Replacements in a minibinder against an archaeal TIGR00725 family protein

Target, a TIGR00725 family protein from Archaea: MHAINIGIIGGSHTDDYYCSIAYKVGELLAKKNIVVICGGKEGIMECVSKGVSDNNGIVIGILPGNDKTEGNRYLTIAMPTGIGYMRNFLIVRASDALIAIEGFSGTTSEAAFAISEGKTVVSIGDLDIKRKETDGKLIRASDPEEAVEIAISEATKHAHNKIDKSL

Starting binder, 69 residues: MSKEQKEILKESVKKAFDLFGEQNAEMKEAKEKGETFHGIPMEEQDLDFDEFYENAKEALPEDVRQVLN

This is the structural model for those sequences.
Amino acid sequence: MHAINIGIIGGSHTDDYYCSIAYKVGELLAKKNIVVICGGKEGIMECVSKGVSDNNGIVIGILPGNDKTEGNRYLTIAMPTGIGYMRNFLIVRASDALIAIEGFSGTTSEAAFAISEGKTVVSIGDLDIKRKETDGKLIRASDPEEAVEIAISEATKHAHNKIDKSL
Amino acid sequence: MSKEQKEILKESVKKAFDLFGEQNAEMKEAKEKGETFHGIPMEEQDLDFDEFYENAKEALPEDVRQVLN
Repeated sequence: MHAINIGIIGGSHTDDYYCSIAYKVGELLAKKNIVVICGGKEGIMECVSKGVSDNNGIVIGILPGNDKTEGNRYLTIAMPTGIGYMRNFLIVRASDALIAIEGFSGTTSEAAFAISEGKTVVSIGDLDIKRKETDGKLIRASDPEEAVEIAISEATKHAHNKIDKSL
Repeated sequence: MSKEQKEILKESVKKAFDLFGEQNAEMKEAKEKGETFHGIPMEEQDLDFDEFYENAKEALPEDVRQVLN
């Protein structure tokens, strides 16, 4: 089994309810040795990063600016890019599957891009995206355990498909 | 970080940067052709595609960075 990357998408502001969900998602992913990819900033991103860090996992933040110190303090690696909003495409491209937490307009556009590239997005929240049958999936989960289980299963399928095609 | 985790990190980083390189090439080509990249007009973007790749690479620990050579 090779490394599995799971992206976390969510807003830079959140409440205690969704922060606790994000933290638990981070914890569960860390315990499964999943590499977490996120935007590296505040809100959902920070809550997930803390869950990963507290559980000795790996979280990589792909930052919009040029200064890695702008990343939240829980990142394993802070990757500055300097490309601003466009860094969201890097997050999606690096991920084998994604989990969307809470979900607002920025989260919706990242999720839509992921789905258009054939990837699965697991949603905890109110995210809804109209899809073509040939696109990736949008799957709703009711809790962190369900979301992580689905995301890992889908990410594993995606990684195996990529390996087969590249041979 | 354990030896196993270090190897997982190296593998994850290599996979991600290969995909970043592919995406970078797609955006450069769209800009050259006056096309969009997922609906974004690339002619209007003042981006140094090589610079962002190198910025991200420079942020990596040395042993992790070496997998990109």

Every structure and outcome described here was predicted by computer, and none was measured in a laboratory.

Round 1. Gln5→Asp and Glu26→Arg altered the binder's first helix, where Gln5 had hydrogen-bonded to the backbone of target Asn56 and Glu26 had formed a salt bridge with target Arg93. Introduced into the starting design, the pair produced a predicted loss in binding. Asp5 lost the hydrogen bond, while Arg26 paired with target Glu117 but sat near the like-charged Arg93. Either change could have been responsible, and both were dropped.

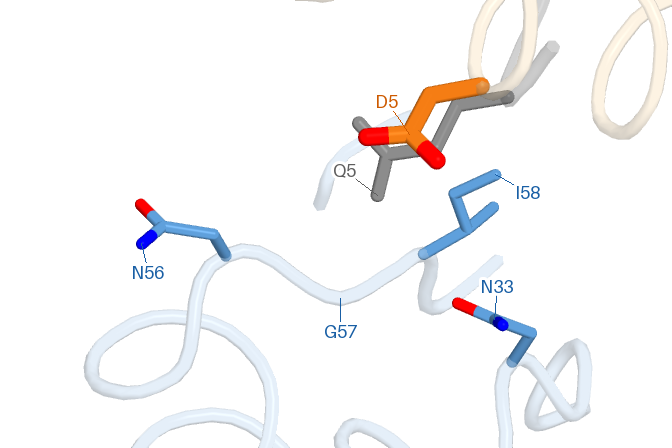
Gln5→Asp beside target Asn33, Asn56, Gly57 and Ile58, with the old side chain gray, the new one orange and target residues blue. These views use one predicted model apiece and draw its polar contacts as dashes; only those that persist from model to model count as bonds in the text.

Round 2. Glu35→Gly changed a binder loop residue with no lasting target contact. The model suggested that this did not affect recognition. Glycine made no contact either, consistent with a position outside the interface, and it was not kept.

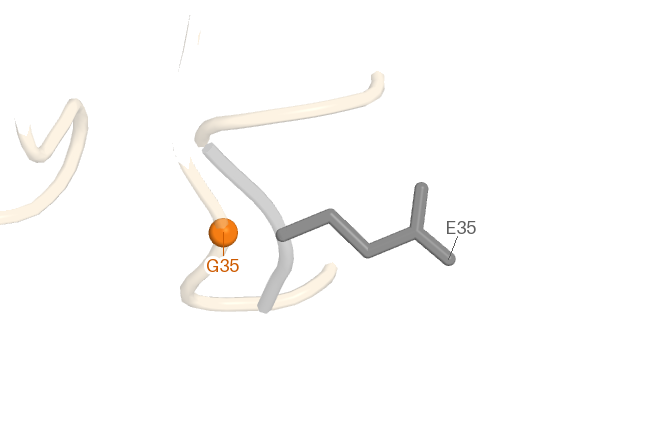
Glu35→Gly, with no target residue near enough to draw.

Round 3. Phe17→Leu and Phe20→Pro removed two rings from the first helix. Phe17 had touched target Met79, and Phe20 target Ile62, Leu90 and Ala94. The change was predicted to hurt binding. The binder shifted, with Leu17 reaching target Ile60 and Met79 but Pro20 holding nothing. Proline may have both emptied a hydrophobic site and distorted the helix, although its effect was not isolated. Neither replacement stayed.

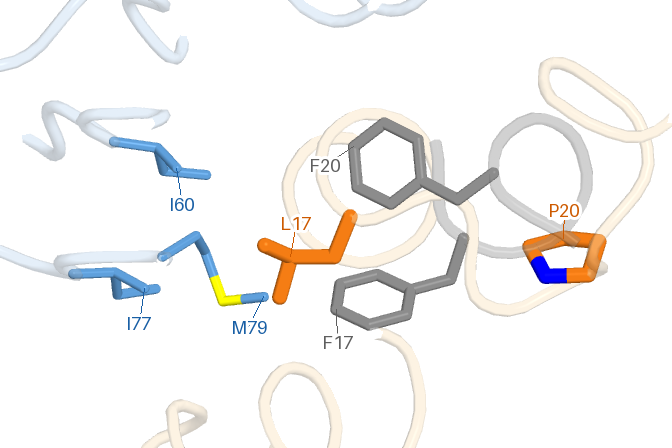
Phe17→Leu and Phe20→Pro near target Ile60, Ile77 and Met79, with the old binder overlaid on the new pose.

Round 4. Glu11→Ala came with Leu60→Tyr. Glu11, in the first helix, had hydrogen-bonded to target His2 and the Ala3 backbone, while Leu60, in a loop, had rested on target Ile77. This binder outperformed the starting design in predicted binding. Ala11 gave up its contacts, but Tyr60 covered both Ile77 and Met79. Broader hydrophobic coverage was a plausible reason, though the replacements were not separated. Both entered the best design so far.

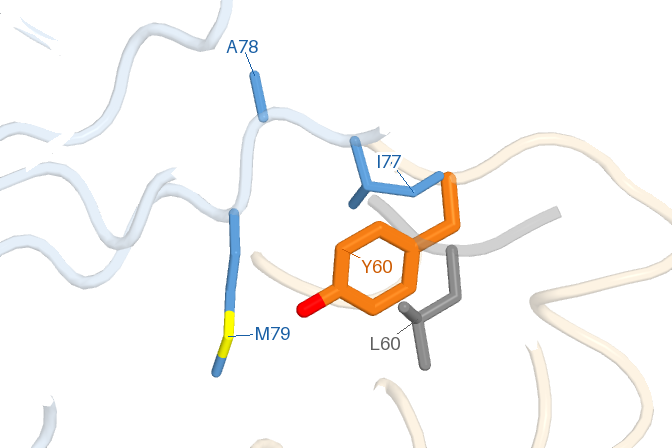
Leu60→Tyr beside target Ile77, Ala78 and Met79.

Round 5. Ala56→Gly trimmed a second-helix residue that by now only grazed target Pro80. It produced no net change in predicted binding. Glycine grazed Pro80 too, suggesting that the methyl group added little. Alanine remained.

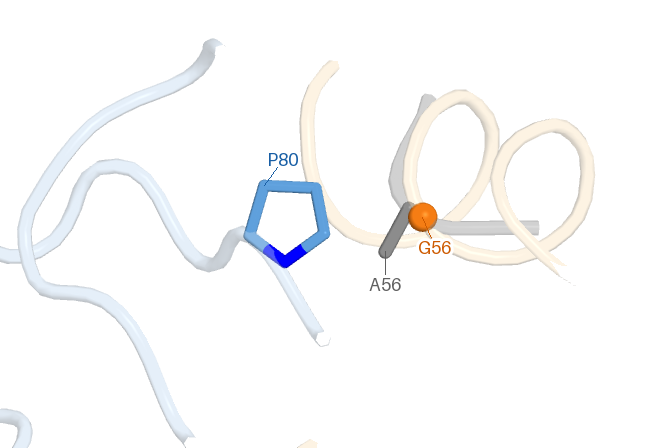
Ala56→Gly beside target Pro80.

Round 6. Phe52→Asp replaced a second-helix ring lying against target Asn66, Thr81, Gly82 and Ile83. The model suggested that this hindered recognition. Asp52 retained only Thr81 and Gly82, and binder Phe49 lost touch with Ile83. A partly buried charge without a partner probably suited this patch poorly, and it was discarded.

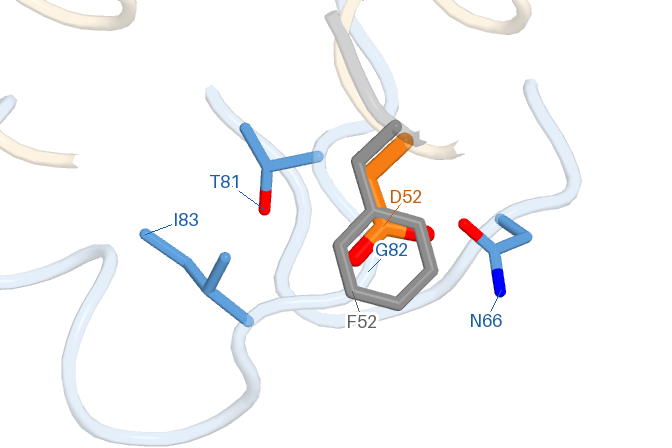
Phe52→Asp beside target Asn66, Thr81, Gly82 and Ile83.

Round 7. Tyr60→Phe removed the hydroxyl from the binder ring covering target Ile77 and Met79. The change was predicted to help binding. Phe60 kept both partners, while binder Gln23 and Asn55 gained hydrogen bonds to target Arg93 and the Asn66 backbone, respectively, and Gln23 lost one to the target Leu90 backbone. A wholly nonpolar ring probably suited these greasy neighbors better. It was carried forward.

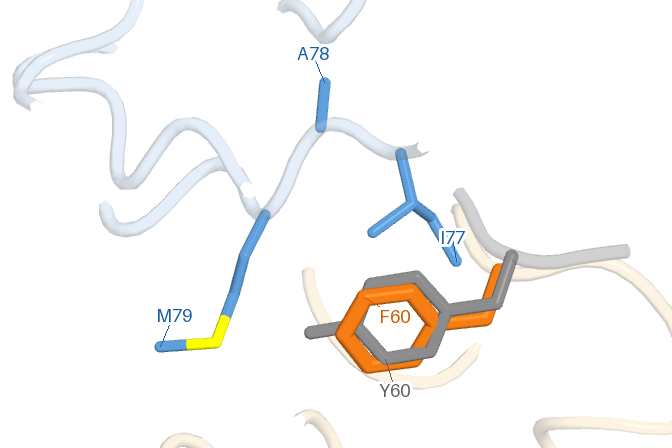
Tyr60→Phe beside target Ile77, Ala78 and Met79.

Round 8. Ala16→Leu enlarged a first-helix residue touching target Met79. This binder underperformed the best design so far in predicted binding. Leu16 also reached target Leu90, but binder Leu9 lost target Thr76, and binder Val13 lost target Ile60 and Ile77. The extra bulk may have propped the helix away from the surface, so alanine stayed.

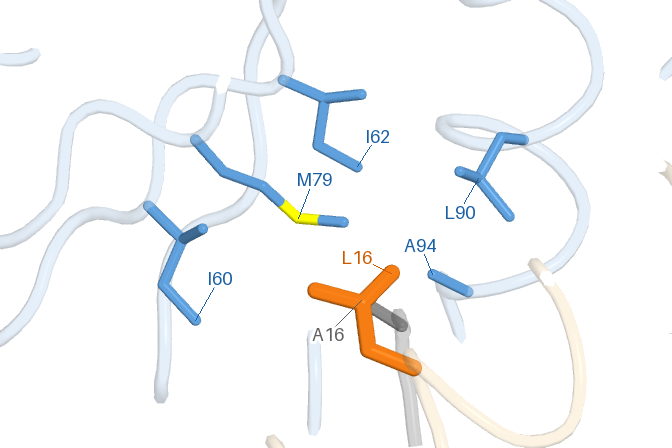
Ala16→Leu among target Ile60, Ile62, Met79, Leu90 and Ala94.

Round 9. Ala59→Gln and Phe60→Asp altered the end of the second helix and the following loop. Ala59 had touched target Pro80 and Lys68, hydrogen-bonding to the latter through backbone, and Phe60 had covered target Ile77 and Met79. Together the replacements produced a large predicted loss in binding. Gln59 met Met79 and Pro80, but Asp60 had no stable partner, and binder Pro61 left Ile77. Trading a ring for a charge beside hydrophobic residues was the likely cause, though Gln59 may have contributed. Both were dropped.

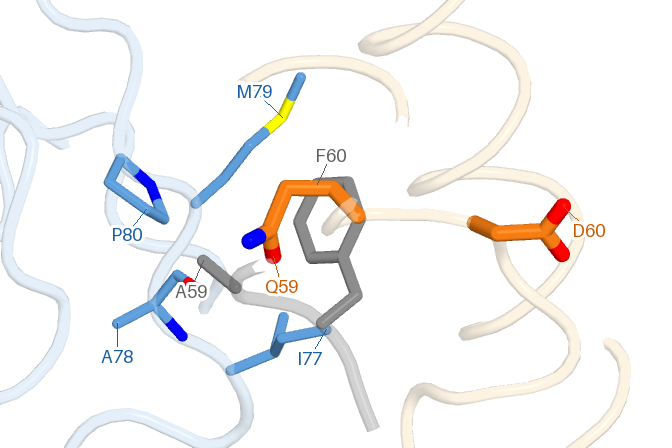
Ala59→Gln and Phe60→Asp near target Ile77, Ala78, Met79 and Pro80, with the old binder overlaid on the new pose.

Round 10. Ile8→Val shortened a first-helix side chain resting on target Ile58. The model suggested that recognition was unaffected. Valine still reached Ile58, so the extra carbon seemed dispensable. The replacement was not kept.

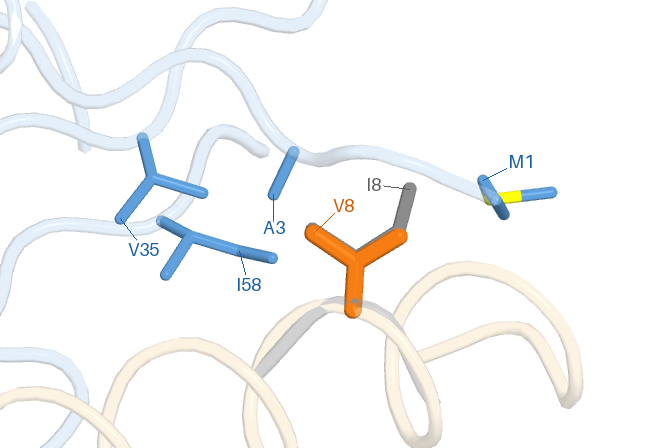
Ile8→Val among target Met1, Ala3, Val35 and Ile58.

Round 11. Phe52→Leu changed the binder ring that now touched target Asn66, Thr81 and Gly82. The change was predicted to help binding. Leu52 touched only Gly82, and binder Phe49 lost target Ile83, so the contacts did not explain the gain. Taken with the aspartate result, it suggested that this position favored a nonpolar side chain but needed no ring. Leucine joined the best design so far.

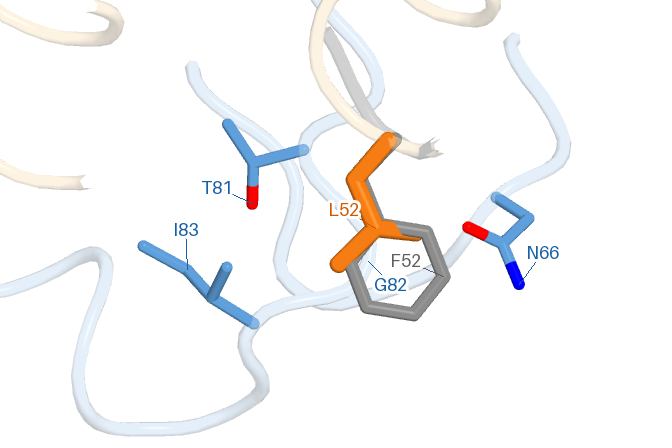
Phe52→Leu beside target Asn66, Thr81, Gly82 and Ile83.

Round 12. Leu9→Gly and Glu26→Pro both fell in the first helix. Leu9 had nestled among target Ile58, Ile60, Thr76 and Ile77, and Glu26 had paired with target Arg93. This binder fell far short of the best design so far in predicted binding. Gly9 only brushed Ile58 and Ile60, and Pro26 made no lasting contact. Losing a hydrophobic anchor probably mattered, but glycine and proline also both destabilize helices, and their shares could not be separated. Neither was kept.

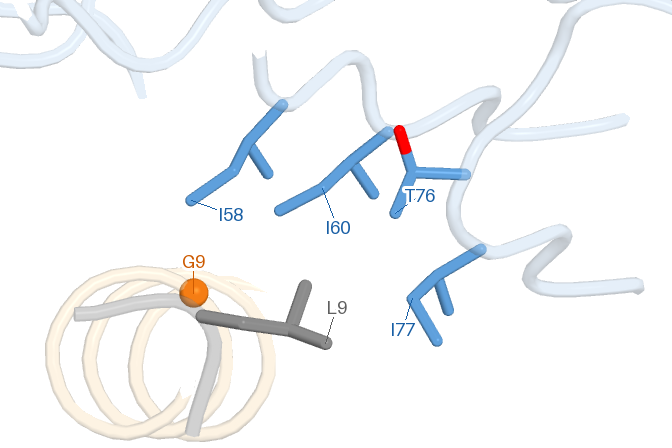
Leu9→Gly beside target Ile58, Ile60, Thr76 and Ile77.

Round 13. Ile40→Leu reshaped a binder loop residue lying against target Tyr85, Met86 and Phe89. It produced no net change in predicted binding. Leucine kept the same partners, suggesting that this hydrophobic patch accepted either branching pattern. Isoleucine remained.

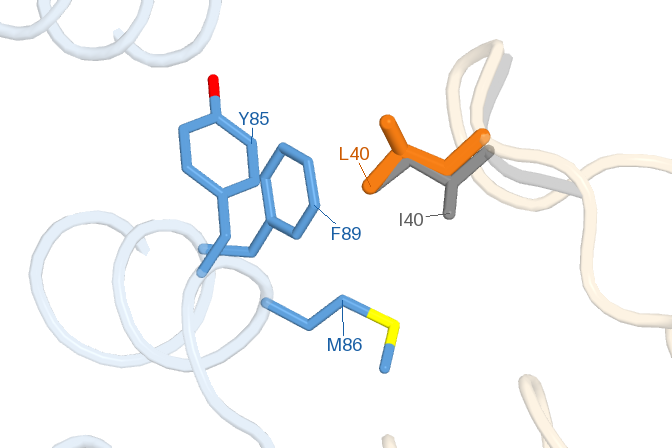
Ile40→Leu beside target Tyr85, Met86 and Phe89.

Round 14. Val13→Ala shrank a first-helix residue touching target Ile60 and Ile77. The model suggested that this left recognition unchanged. Alanine scarcely reached either, so these contacts were probably secondary to those of binder Leu9 nearby. Valine stayed.

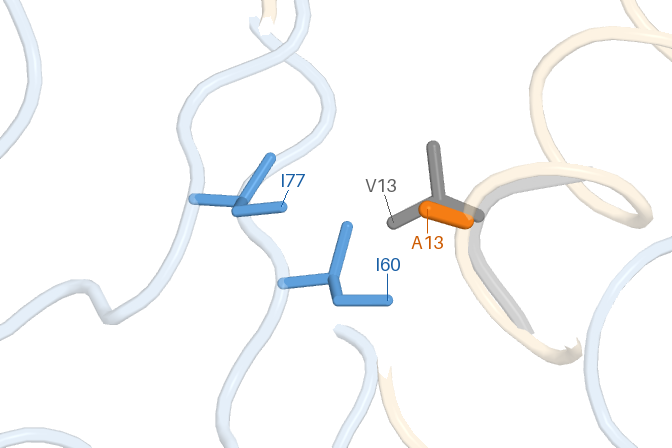
Val13→Ala beside target Ile60 and Ile77.

Round 15. Lys15→Glu reversed a first-helix charge that had formed a salt bridge with target Asp96 while its side chain touched target Ala94. The change was predicted to be neutral for binding. Glu15 hydrogen-bonded to target Asn5 and paired with target Lys162, perhaps trading one bridge for an equivalent one. It was not adopted.

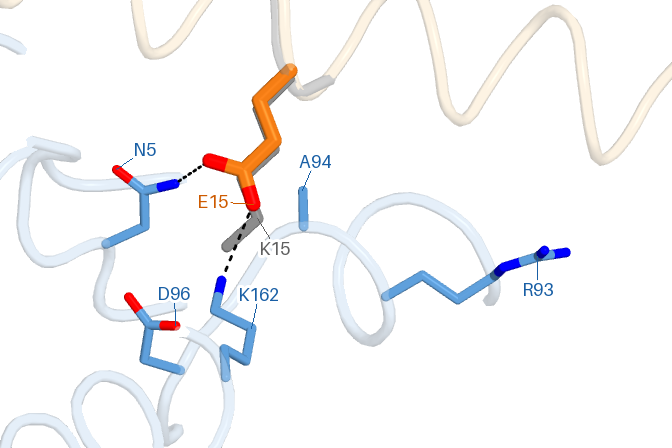
Lys15→Glu among target Asn5, Arg93, Ala94, Asp96 and Lys162.

Round 16. Lys15→Tyr replaced the same binder lysine, with its contacts to target Ala94 and Asp96. This binder matched the best design so far in predicted binding. Tyr15 leaned on target His2 and Ala94 and hydrogen-bonded to target Lys162, although binder Ser12 and Gln23 lost hydrogen bonds. The varied surroundings apparently offered partners for several chemistries. Lysine remained.

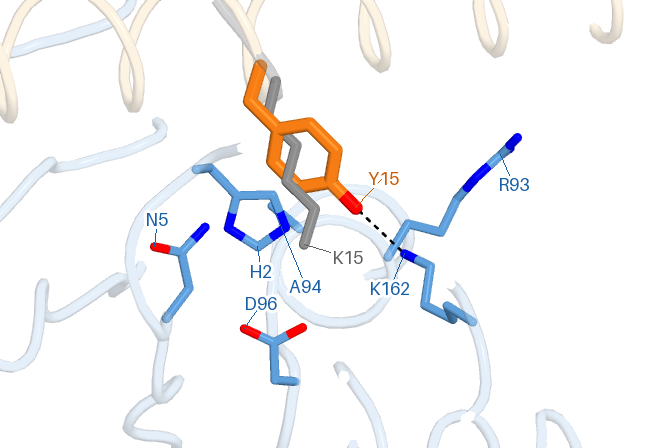
Lys15→Tyr among target His2, Asn5, Arg93, Ala94, Asp96 and Lys162.

Round 17. Glu26→Gln neutralized the binder's salt-bridge partner for target Arg93. It produced no net change in predicted binding. Gln26 hardly met Arg93, so the bridge seemed dispensable, and its removal alone probably did not account for the losses in rounds 1 and 12. Glutamate stayed.

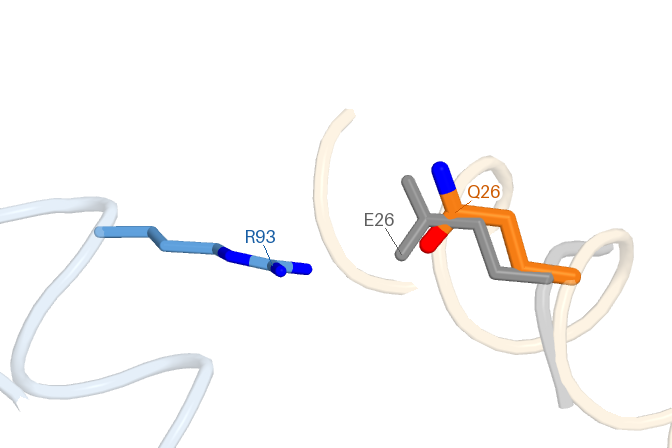
Glu26→Gln beside target Arg93.

Round 18. Ser12→Gly and Leu19→Phe altered the first helix. Ser12 had hydrogen-bonded to target Asn5 and touched target Val35, and Leu19 had rested on target Arg93 and Ala94. The model suggested that the pair did not affect recognition. Gly12 made only glancing contacts, while Phe19 kept the leucine's partners. Both replacements may have been harmless, or their effects may have cancelled. Neither was kept.

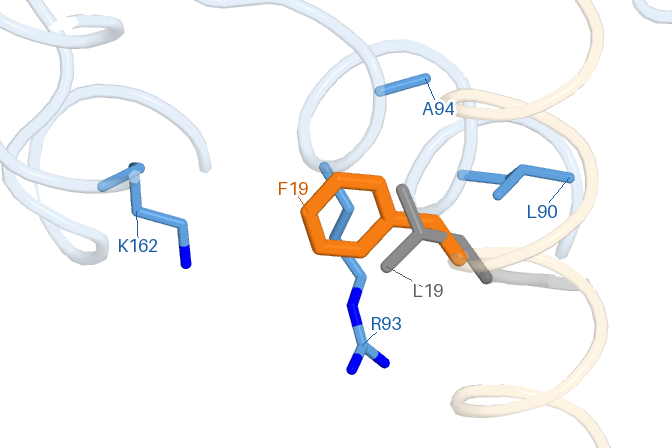
Leu19→Phe beside target Leu90, Arg93, Ala94 and Lys162.

The best design overall came from round 11 and carried Glu11→Ala, Phe52→Leu and Leu60→Phe, the last by way of tyrosine. Its predicted binding was far better than that of the starting design, and its interface was modelled with confidence.

Final binder: MSKEQKEILKASVKKAFDLFGEQNAEMKEAKEKGETFHGIPMEEQDLDFDELYENAKEAFPEDVRQVLN

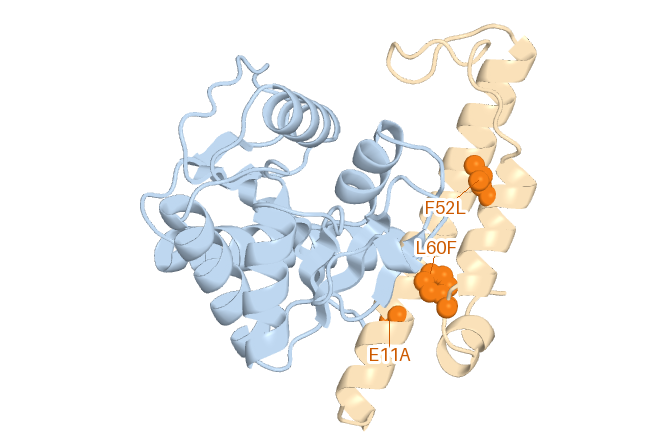
The final complex, with the target pale blue, the binder pale orange and side chains that differ from the start as orange spheres.

The predictions favored a binder that covered the target's hydrophobic strands and neighboring helix with well-fitted nonpolar side chains. They preferred phenylalanine at binder position 60, over target Ile77 and Met79, and leucine at position 52, beside target Gly82. Position 16, facing target Met79, did better with alanine than with bulkier leucine. Binder Leu9, against target Ile58, Ile60 and Ile77, and binder Phe20, against target Met79, Ile83 and Leu90, looked like anchors worth preserving, although each was replaced only as part of a pair.

There was more freedom at binder positions 8, 13 and 40, which accepted similar nonpolar residues, and at position 15, which accepted either charge or tyrosine. Neither of the tested salt bridges, to target Arg93 and Asp96, appeared essential. The predictions argued against aspartate at binder position 52 and, less certainly because other replacements came along, against aspartate at position 60, a positive charge near target Arg93, glycine at position 9 and proline within the first helix.